Biochemist: Which surface of the target does this nanobody cover?

Structural biologist: Mostly a run of β-strands and neighboring loops on a bacterial PEGA domain-containing protein. The structures and binding effects we discuss come from prediction, so they are plausible guesses, not measurements.

Biochemist: Here are the sequences, numbered sequentially rather than by an antibody scheme.

Target: MSQIWSLMAKKSLLITAAGAMLFLSGCAGSTQFGAAKISSDPEGAEVVNLRDNSHLGTTPVNVSFAGDAGTSEFMTIQLRKQGYIDKITTFWVNKRHKTALEADDNAIDISVTLEKTGNN

Starting nanobody: QVQLQESGGGLVQAGGSLRLSCAASGNTFGIVLTGWYRQAPGKEREFVAGIFWDGSTTYADSVKGRFTISRDNAKNTVYLQMNSLKPEDTAVYYCAVLTGDPRDSRQQELYWGQGTQVTVSS

Computed backbone of the complex, before any changes:
Amino acid sequence: MSQIWSLMAKKSLLITAAGAMLFLSGCAGSTQFGAAKISSDPEGAEVVNLRDNSHLGTTPVNVSFAGDAGTSEFMTIQLRKQGYIDKITTFWVNKRHKTALEADDNAIDISVTLEKTGNN
Amino acid sequence: QVQLQESGGGLVQAGGSLRLSCAASGNTFGIVLTGWYRQAPGKEREFVAGIFWDGSTTYADSVKGRFTISRDNAKNTVYLQMNSLKPEDTAVYYCAVLTGDPRDSRQQELYWGQGTQVTVSS
């Protein structure tokens, strides 16, 4: 599950994974998909999954999940950008779409505002 | 709403150990994550370790196997046991607490302590 996570954070793999969905479609059943689009103001923040220290990409970045129908992914992420205070946030992504493409088209939006560092 | 007090910093020889404490007070309901960050002179603040509401833990690669985070819920206190300390562990260590609704990032707040100095001499 985490391996699919990091691979699907890269846009080019998601595009080629549309062809790879034929492998997953051959296993009709309980597998469902969820997705999130992580964005920040300002853009260009590094996103790290704090549960396993994996790098998810730089905002804006899409992340996708596959797994048992009706299950959820609980995400804890850190956003880092030079000159800005690190931001930690959490969210849930429900796996409720029958295809990865549908999930990506209906990705939940996770928007984070970063604050500049300073001696305030 | 949440006040954090770090303690346990100090001067220690390389190879030694320290235990940091982070005591939380105020409105401590809904703590999602308590973590430790550190900032060495001239460097950006970096994540060290965290403990989640469900008791699971995560560590920066540079401290895995040497540092252990733990929690005493009765005291609203999180501990960072730091073993096999190295000079590169020298930094101000900050406790951080994430509170709020875990389902909605816009309903979350991150609180910081004042920091405690850790100095590891060679």
């Amino acid at each position: 599950m985490s391996q699919i996570w990091s691979l699907m954070a890269k846009k080019s793999l998601l595009i080629t994974a549309a062809g790879a969905m034929l492998f997953l479609s051959g296993c009709a059943g309980s597998t469902q998909f969820g997705a999130a689009k992580i964005s920040s103001d300002p853009e260009g923040a590094e996103v790290v999954n704090l549960r396993d220290n994996s790098h998810l990409g730089t905002t804006p970045v899409n992340v996708s999940f596959a797994g048992d129908a009706g299950t959820s992914e609980f995400m804890t992420i850190q956003l880092r950008k030079q000159g800005y205070i690190d931001k930690i946030t959490t969210f849930w992504v429900n796996k409720r779409h029958k295809t990865a493409l549908e999930a990506d088209d209906n990705a939940i939006d996770i928007s984070v505002t970063l604050e500049k560092t300073g001696n305030n | 709403q949440v006040q954090l007090q770090e303690s346990g910093g100090g001067l220690v020889q390389a190879g030694g150990s320290l235990r940091l404490s982070c005591a939380a007070s105020g409105n401590t309901f809904g703590i999602v994550l308590t973590g430790w960050y550190r900032q060495a002179p001239g460097k950006e603040r970096e994540f060290v370790a965290g403990i989640f509401w469900d008791g699971s833990t995560t560590y920066a690669d540079s401290v895995k196997g040497r540092f252990t985070i733990s929690r005493d819920n009765a005291k609203n206190t999180v501990y960072l046991q730091m073993n096999s300390l190295k000079p590169e562990d020298t930094a101000v260590y900050y406790c951080a607490v994430l509170t709020g609704d875990p389902r909605d990032s816009r309903q979350q707040e991150l609180y910081w302590g004042q920091g405690t100095q850790v100095t590891v001499s060679s």

Each step mutates the template, the best nanobody so far. What does T58V+Q108P do?

Structural biologist: It is predicted to be harmful, so the template stays. In CDR2, T58 hydrogen-bonds to the backbone of target L50, while Q108 in CDR3 hydrogen-bonds to target T89 and T90. Neither valine nor proline has a side chain that can do this. The variant cannot be placed reliably, so I can't apportion the blame.

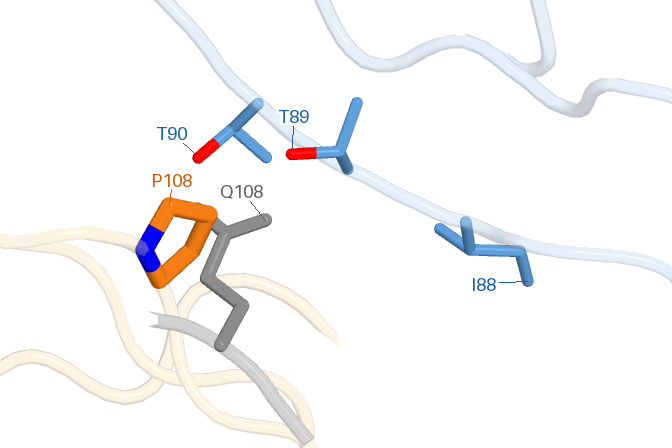
Q108P near target I88, T89 and T90, with the old side chain gray, the new one orange and target residues blue. Here and below, any dashes link polar atoms that lie close in one sampled model; only those that persist from model to model count as bonds in the text.

Biochemist: What about Y59F+R103K?

Structural biologist: The pair is predicted to be harmless but no improvement, and is not kept. CDR2 position 59 bonds to target N53 through its backbone, which needs no tyrosine hydroxyl. In CDR3, lysine lies against target W92 as arginine does.

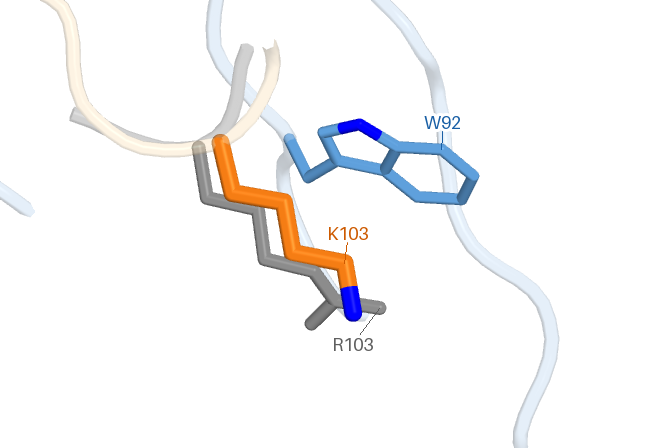
R103K beside target W92.

Biochemist: And L110Q, in CDR3?

Structural biologist: Predicted binding is stronger, and this becomes the template. Leucine only grazes target D86 and I88, whereas glutamine hydrogen-bonds to the backbone of both. An amide probably suits these exposed backbone groups better than a hydrocarbon does. Nanobody W112 also settles on target I85, although the salt bridge from nanobody D54 to target R51 goes.

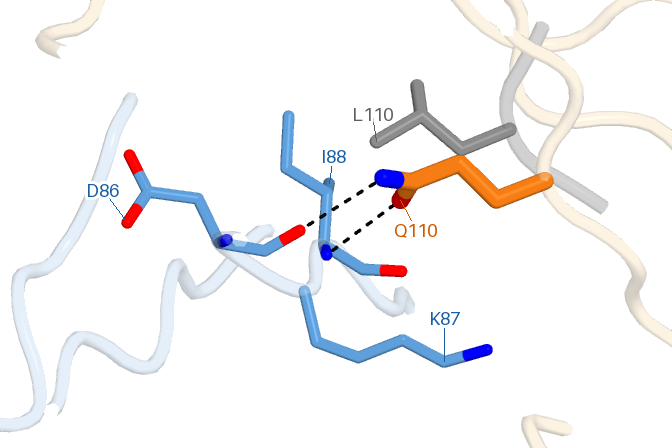
L110Q alongside target D86, K87 and I88.

Biochemist: How does F52L+T58I, in CDR2, fare?

Structural biologist: It is expected to help, and both mutations carry forward. F52 rests on target R51 and T76, while the smaller leucine only skims that area. Isoleucine trades threonine's hydrogen bond to target L50 for nonpolar contact with it. Framework E44 and R45 also pick up contacts around target G83 to D86, though nanobody L98 leaves target I88. The nanobody may sit better overall, but neither mutation can be credited alone.

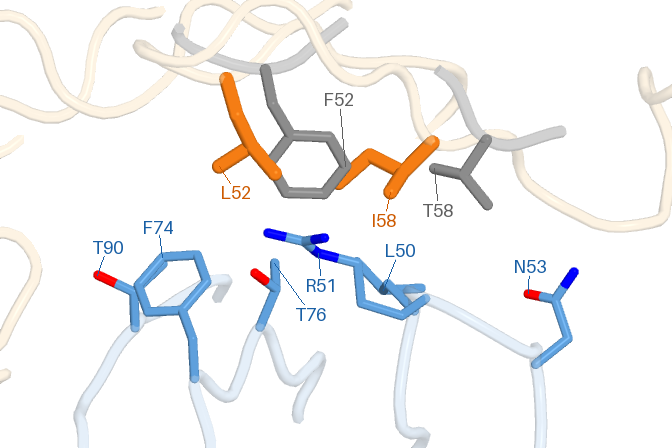
F52L+T58I among target L50, R51, N53, F74, T76 and T90.

Biochemist: What happens with I58L+Y59R?

Structural biologist: This is predicted to be advantageous and gives the new template. Leucine keeps isoleucine's contact with target L50 and extends to target R51, perhaps because it branches farther from the backbone. Y59 hardly reaches target N53 in the outgoing template, while R59 makes the backbone hydrogen bond again. That bond doesn't use arginine's charge, and the two contributions can't be separated.

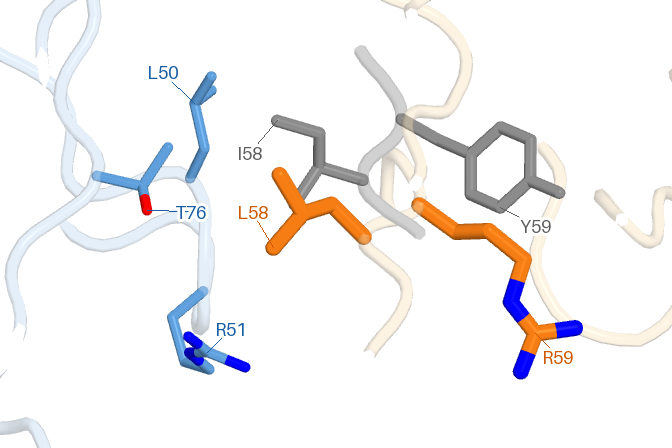
I58L+Y59R with target L50, R51 and T76.

Biochemist: Suppose we restore two starting residues, with R59Y+Q110L?

Structural biologist: Predicted binding is weaker, so R59 and Q110 stay. Tyrosine retains the backbone bond to target N53, but leucine forfeits glutamine's bonds to the backbone of target D86 and I88. Position 110 is the likelier cause, given the earlier gain from L110Q alone.

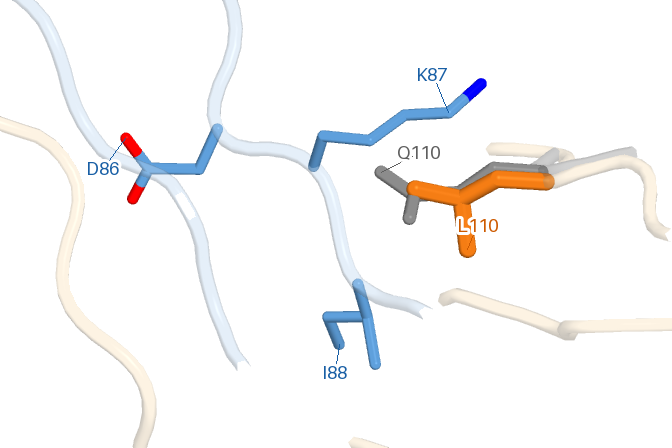
Q110L next to target D86, K87 and I88.

Biochemist: What does L52A do?

Structural biologist: It is predicted to be very damaging, and we keep leucine. In this template L52 presses against target F74, whereas alanine merely brushes target R51. Nanobody P102 loses F74 too. A methyl group seems too small to fill the space beside that ring.

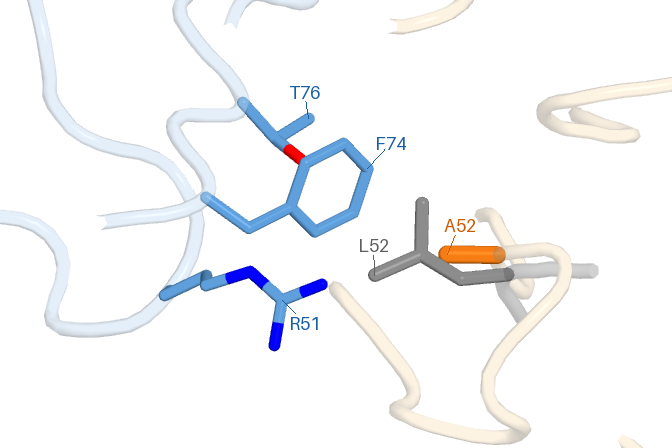
L52A amid target R51, F74 and T76.

Biochemist: And R103F?

Structural biologist: That is predicted to be tolerated, with no real change, so the template stands. Phenylalanine keeps arginine's contact with target W92 and adds target F74, while nanobody L58 reaches target T76. The extra contacts bring no evident benefit. With arginine, lysine and phenylalanine faring alike, this position looks permissive.

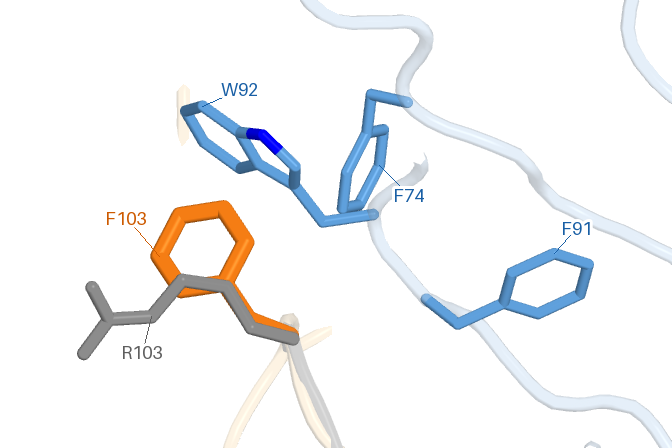
R103F near target F74, F91 and W92.

Biochemist: What about V32W+P102H, in CDR1 and CDR3?

Structural biologist: The combination is expected to hurt badly and is dropped. Tryptophan leans on target T90, which valine scarcely reaches. Histidine preserves proline's backbone bond to T90 but loses its contact with target F74. Proline's ring may also brace the loop, or tryptophan may crowd the site; this step can't distinguish these explanations.

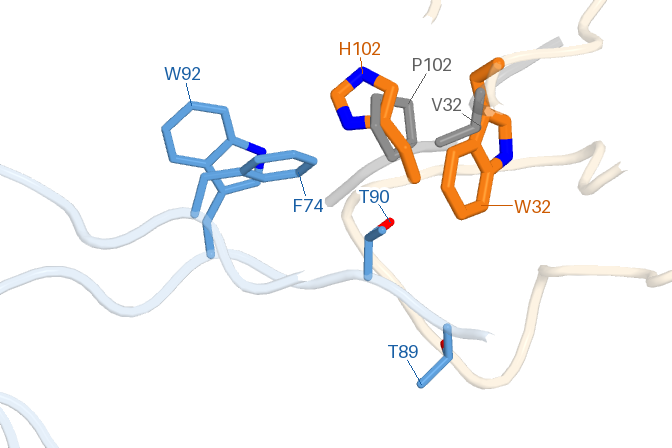
P102H and V32W with target F74, T89, T90 and W92.

Biochemist: How about Q110G?

Structural biologist: It is predicted to be harmful, so glutamine remains. Glycine makes no lasting contact, and the bonds to the backbone of target D86 and I88 disappear. Since both leucine and glycine fall short, glutamine's advantage probably lies in its amide, beyond simply removing a hydrophobic group.

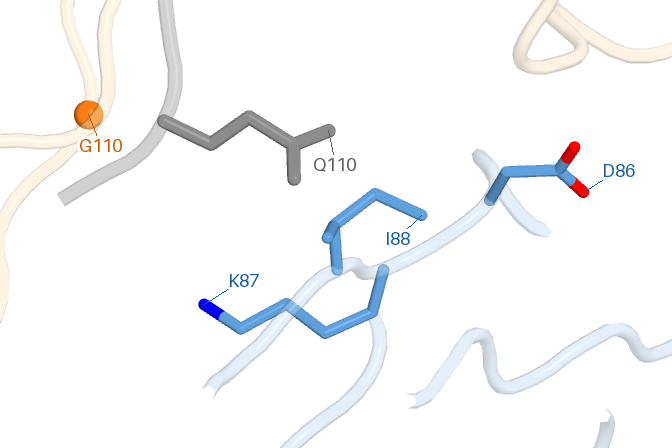
Q110G beside target D86, K87 and I88.

Biochemist: What comes of L98W+P102A, both in CDR3?

Structural biologist: Predicted binding is much weaker, and the template is unchanged. L98 lies across target I88 and T89; tryptophan hydrogen-bonds to the I88 backbone but no longer covers T89. Alanine gives up proline's contacts with target F74 and T90 and touches target W92 instead. The whole nanobody shifts, pulling its L33, Y37 and R103 off target I88, D86 and W92, respectively. Added bulk or a looser loop could be responsible.

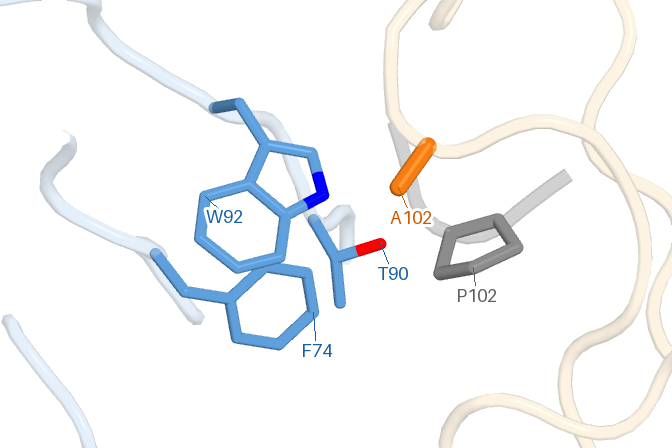
P102A near target F74, T90 and W92.

Biochemist: And L52F+L58E?

Structural biologist: It is predicted to be strongly damaging, so both leucines stay. Phenylalanine keeps target F74 and adds target R51. Glutamate forms a salt bridge with R51 but abandons target L50. Meanwhile, nanobody L33 and F47 lose target I88, and Y37 loses target D86. An exposed salt bridge may be poor compensation for that packing, although the larger ring at 52 could share the blame.

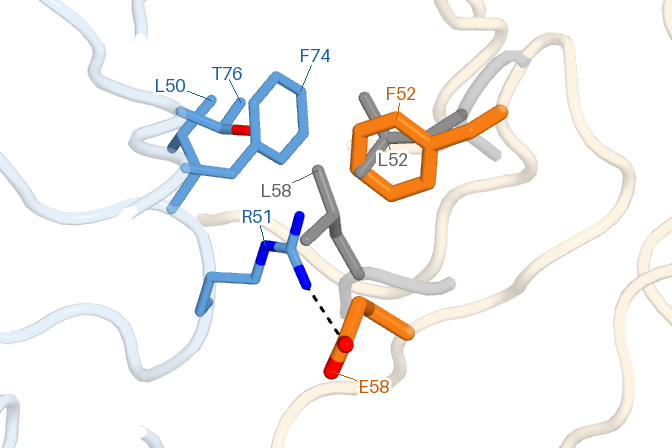
L52F+L58E among target L50, R51, F74 and T76.

Biochemist: What does L33R+Q108E do?

Structural biologist: It is expected to hurt severely and is set aside. No reliable binding arrangement emerges, so I can only reason from the template. There, L33 in CDR1 rests on target I88, an awkward neighbor for a charge. Q108 bonds to target T89 and T90, including the T90 backbone, and glutamate lacks its hydrogen-bond donor. Either mutation might suffice.

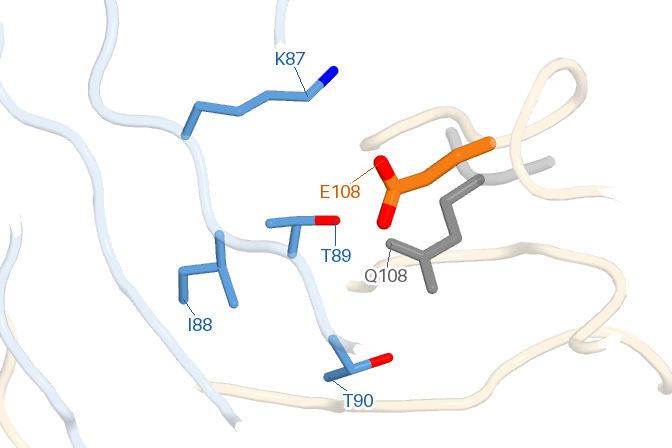
Q108E laid onto the earlier design's pose, with target K87, I88, T89 and T90.

Biochemist: How does V32I+L58M fare?

Structural biologist: It is predicted to be helpful and becomes the template. Isoleucine, like valine, only grazes target T90. Methionine keeps leucine's contacts with target L50 and R51 and stretches to target T76. Nanobody W53 and P102 gain target W92, though P102 leaves target F74 and nanobody F47 leaves target I88. Methionine's flexible reach is a plausible explanation, but it isn't tested alone.

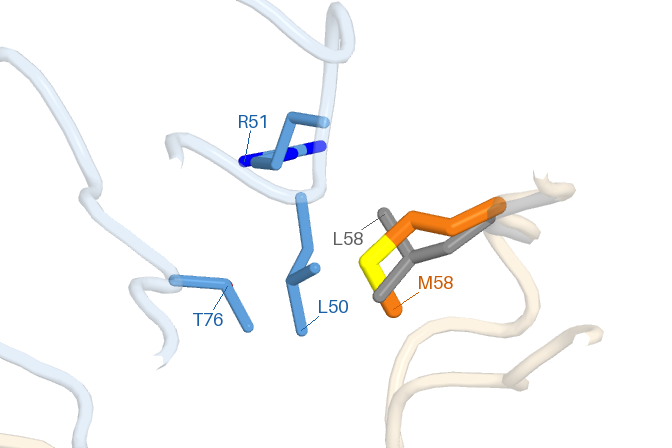
L58M against target L50, R51 and T76.

Biochemist: And S105L+R106G, in CDR3?

Structural biologist: Predicted binding is far weaker, so neither is adopted. Leucine keeps serine's contact with target T89 and adds target I110, while glycine loses arginine's faint touch on target S111. Nanobody P102 regains target F74, but Y37, R45 and W53 lose their contacts with target D86, R80 and W92, respectively. More bulk or a floppier loop may unsettle the wider interface.

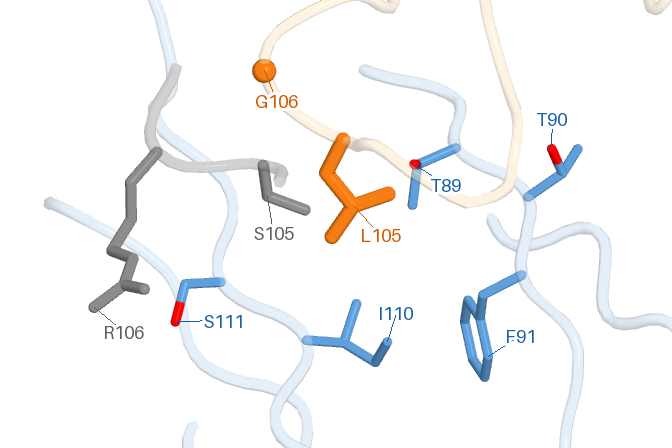
S105L+R106G with target T89, T90, F91, I110 and S111.

Biochemist: Which design is best overall?

Structural biologist: The one carrying V32I+F52L+T58M+Y59R+L110Q. Its predicted binding is much stronger than the starting nanobody's, and its interface is modelled with confidence.

Final nanobody: QVQLQESGGGLVQAGGSLRLSCAASGNTFGIILTGWYRQAPGKEREFVAGILWDGSTMRADSVKGRFTISRDNAKNTVYLQMNSLKPEDTAVYYCAVLTGDPRDSRQQEQYWGQGTQVTVSS

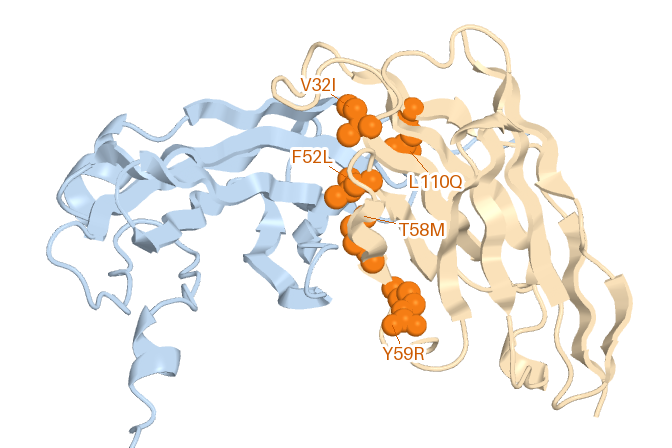
The final complex, with the target pale blue, the nanobody pale orange and side chains that differ from the start as orange spheres.

Biochemist: So what does this target want from a binder?

Structural biologist: The predictions favor hydrogen bonds along the target stretch from D86 to F91, flanked by nonpolar packing. The clearest preferences on the nanobody are glutamine at 110, bonding to target backbone, and leucine over alanine at 52, against target F74. At 58 they lean toward a long hydrophobic side chain spanning target L50, R51 and T76.

The modelled interface also rests on nanobody L33, Y37 and L98 around target I88, W53 on target F74 and W92, P102 along target T90 to W92, and the Q108 amide at target T89 and T90. None is tested singly, but every variant replacing L33, L98, P102 or Q108 fares worse. Position 103 accepts basic or aromatic residues, and 59 binds through its backbone.

The predictions argue against shrinking 52 to alanine or removing the amide at 110. More tentatively, they discourage charges at 33, 58 and 108, extra bulk at 98 or 105, tryptophan at 32 and glycine at 106. A new local contact is no bargain if the rest of the interface loosens.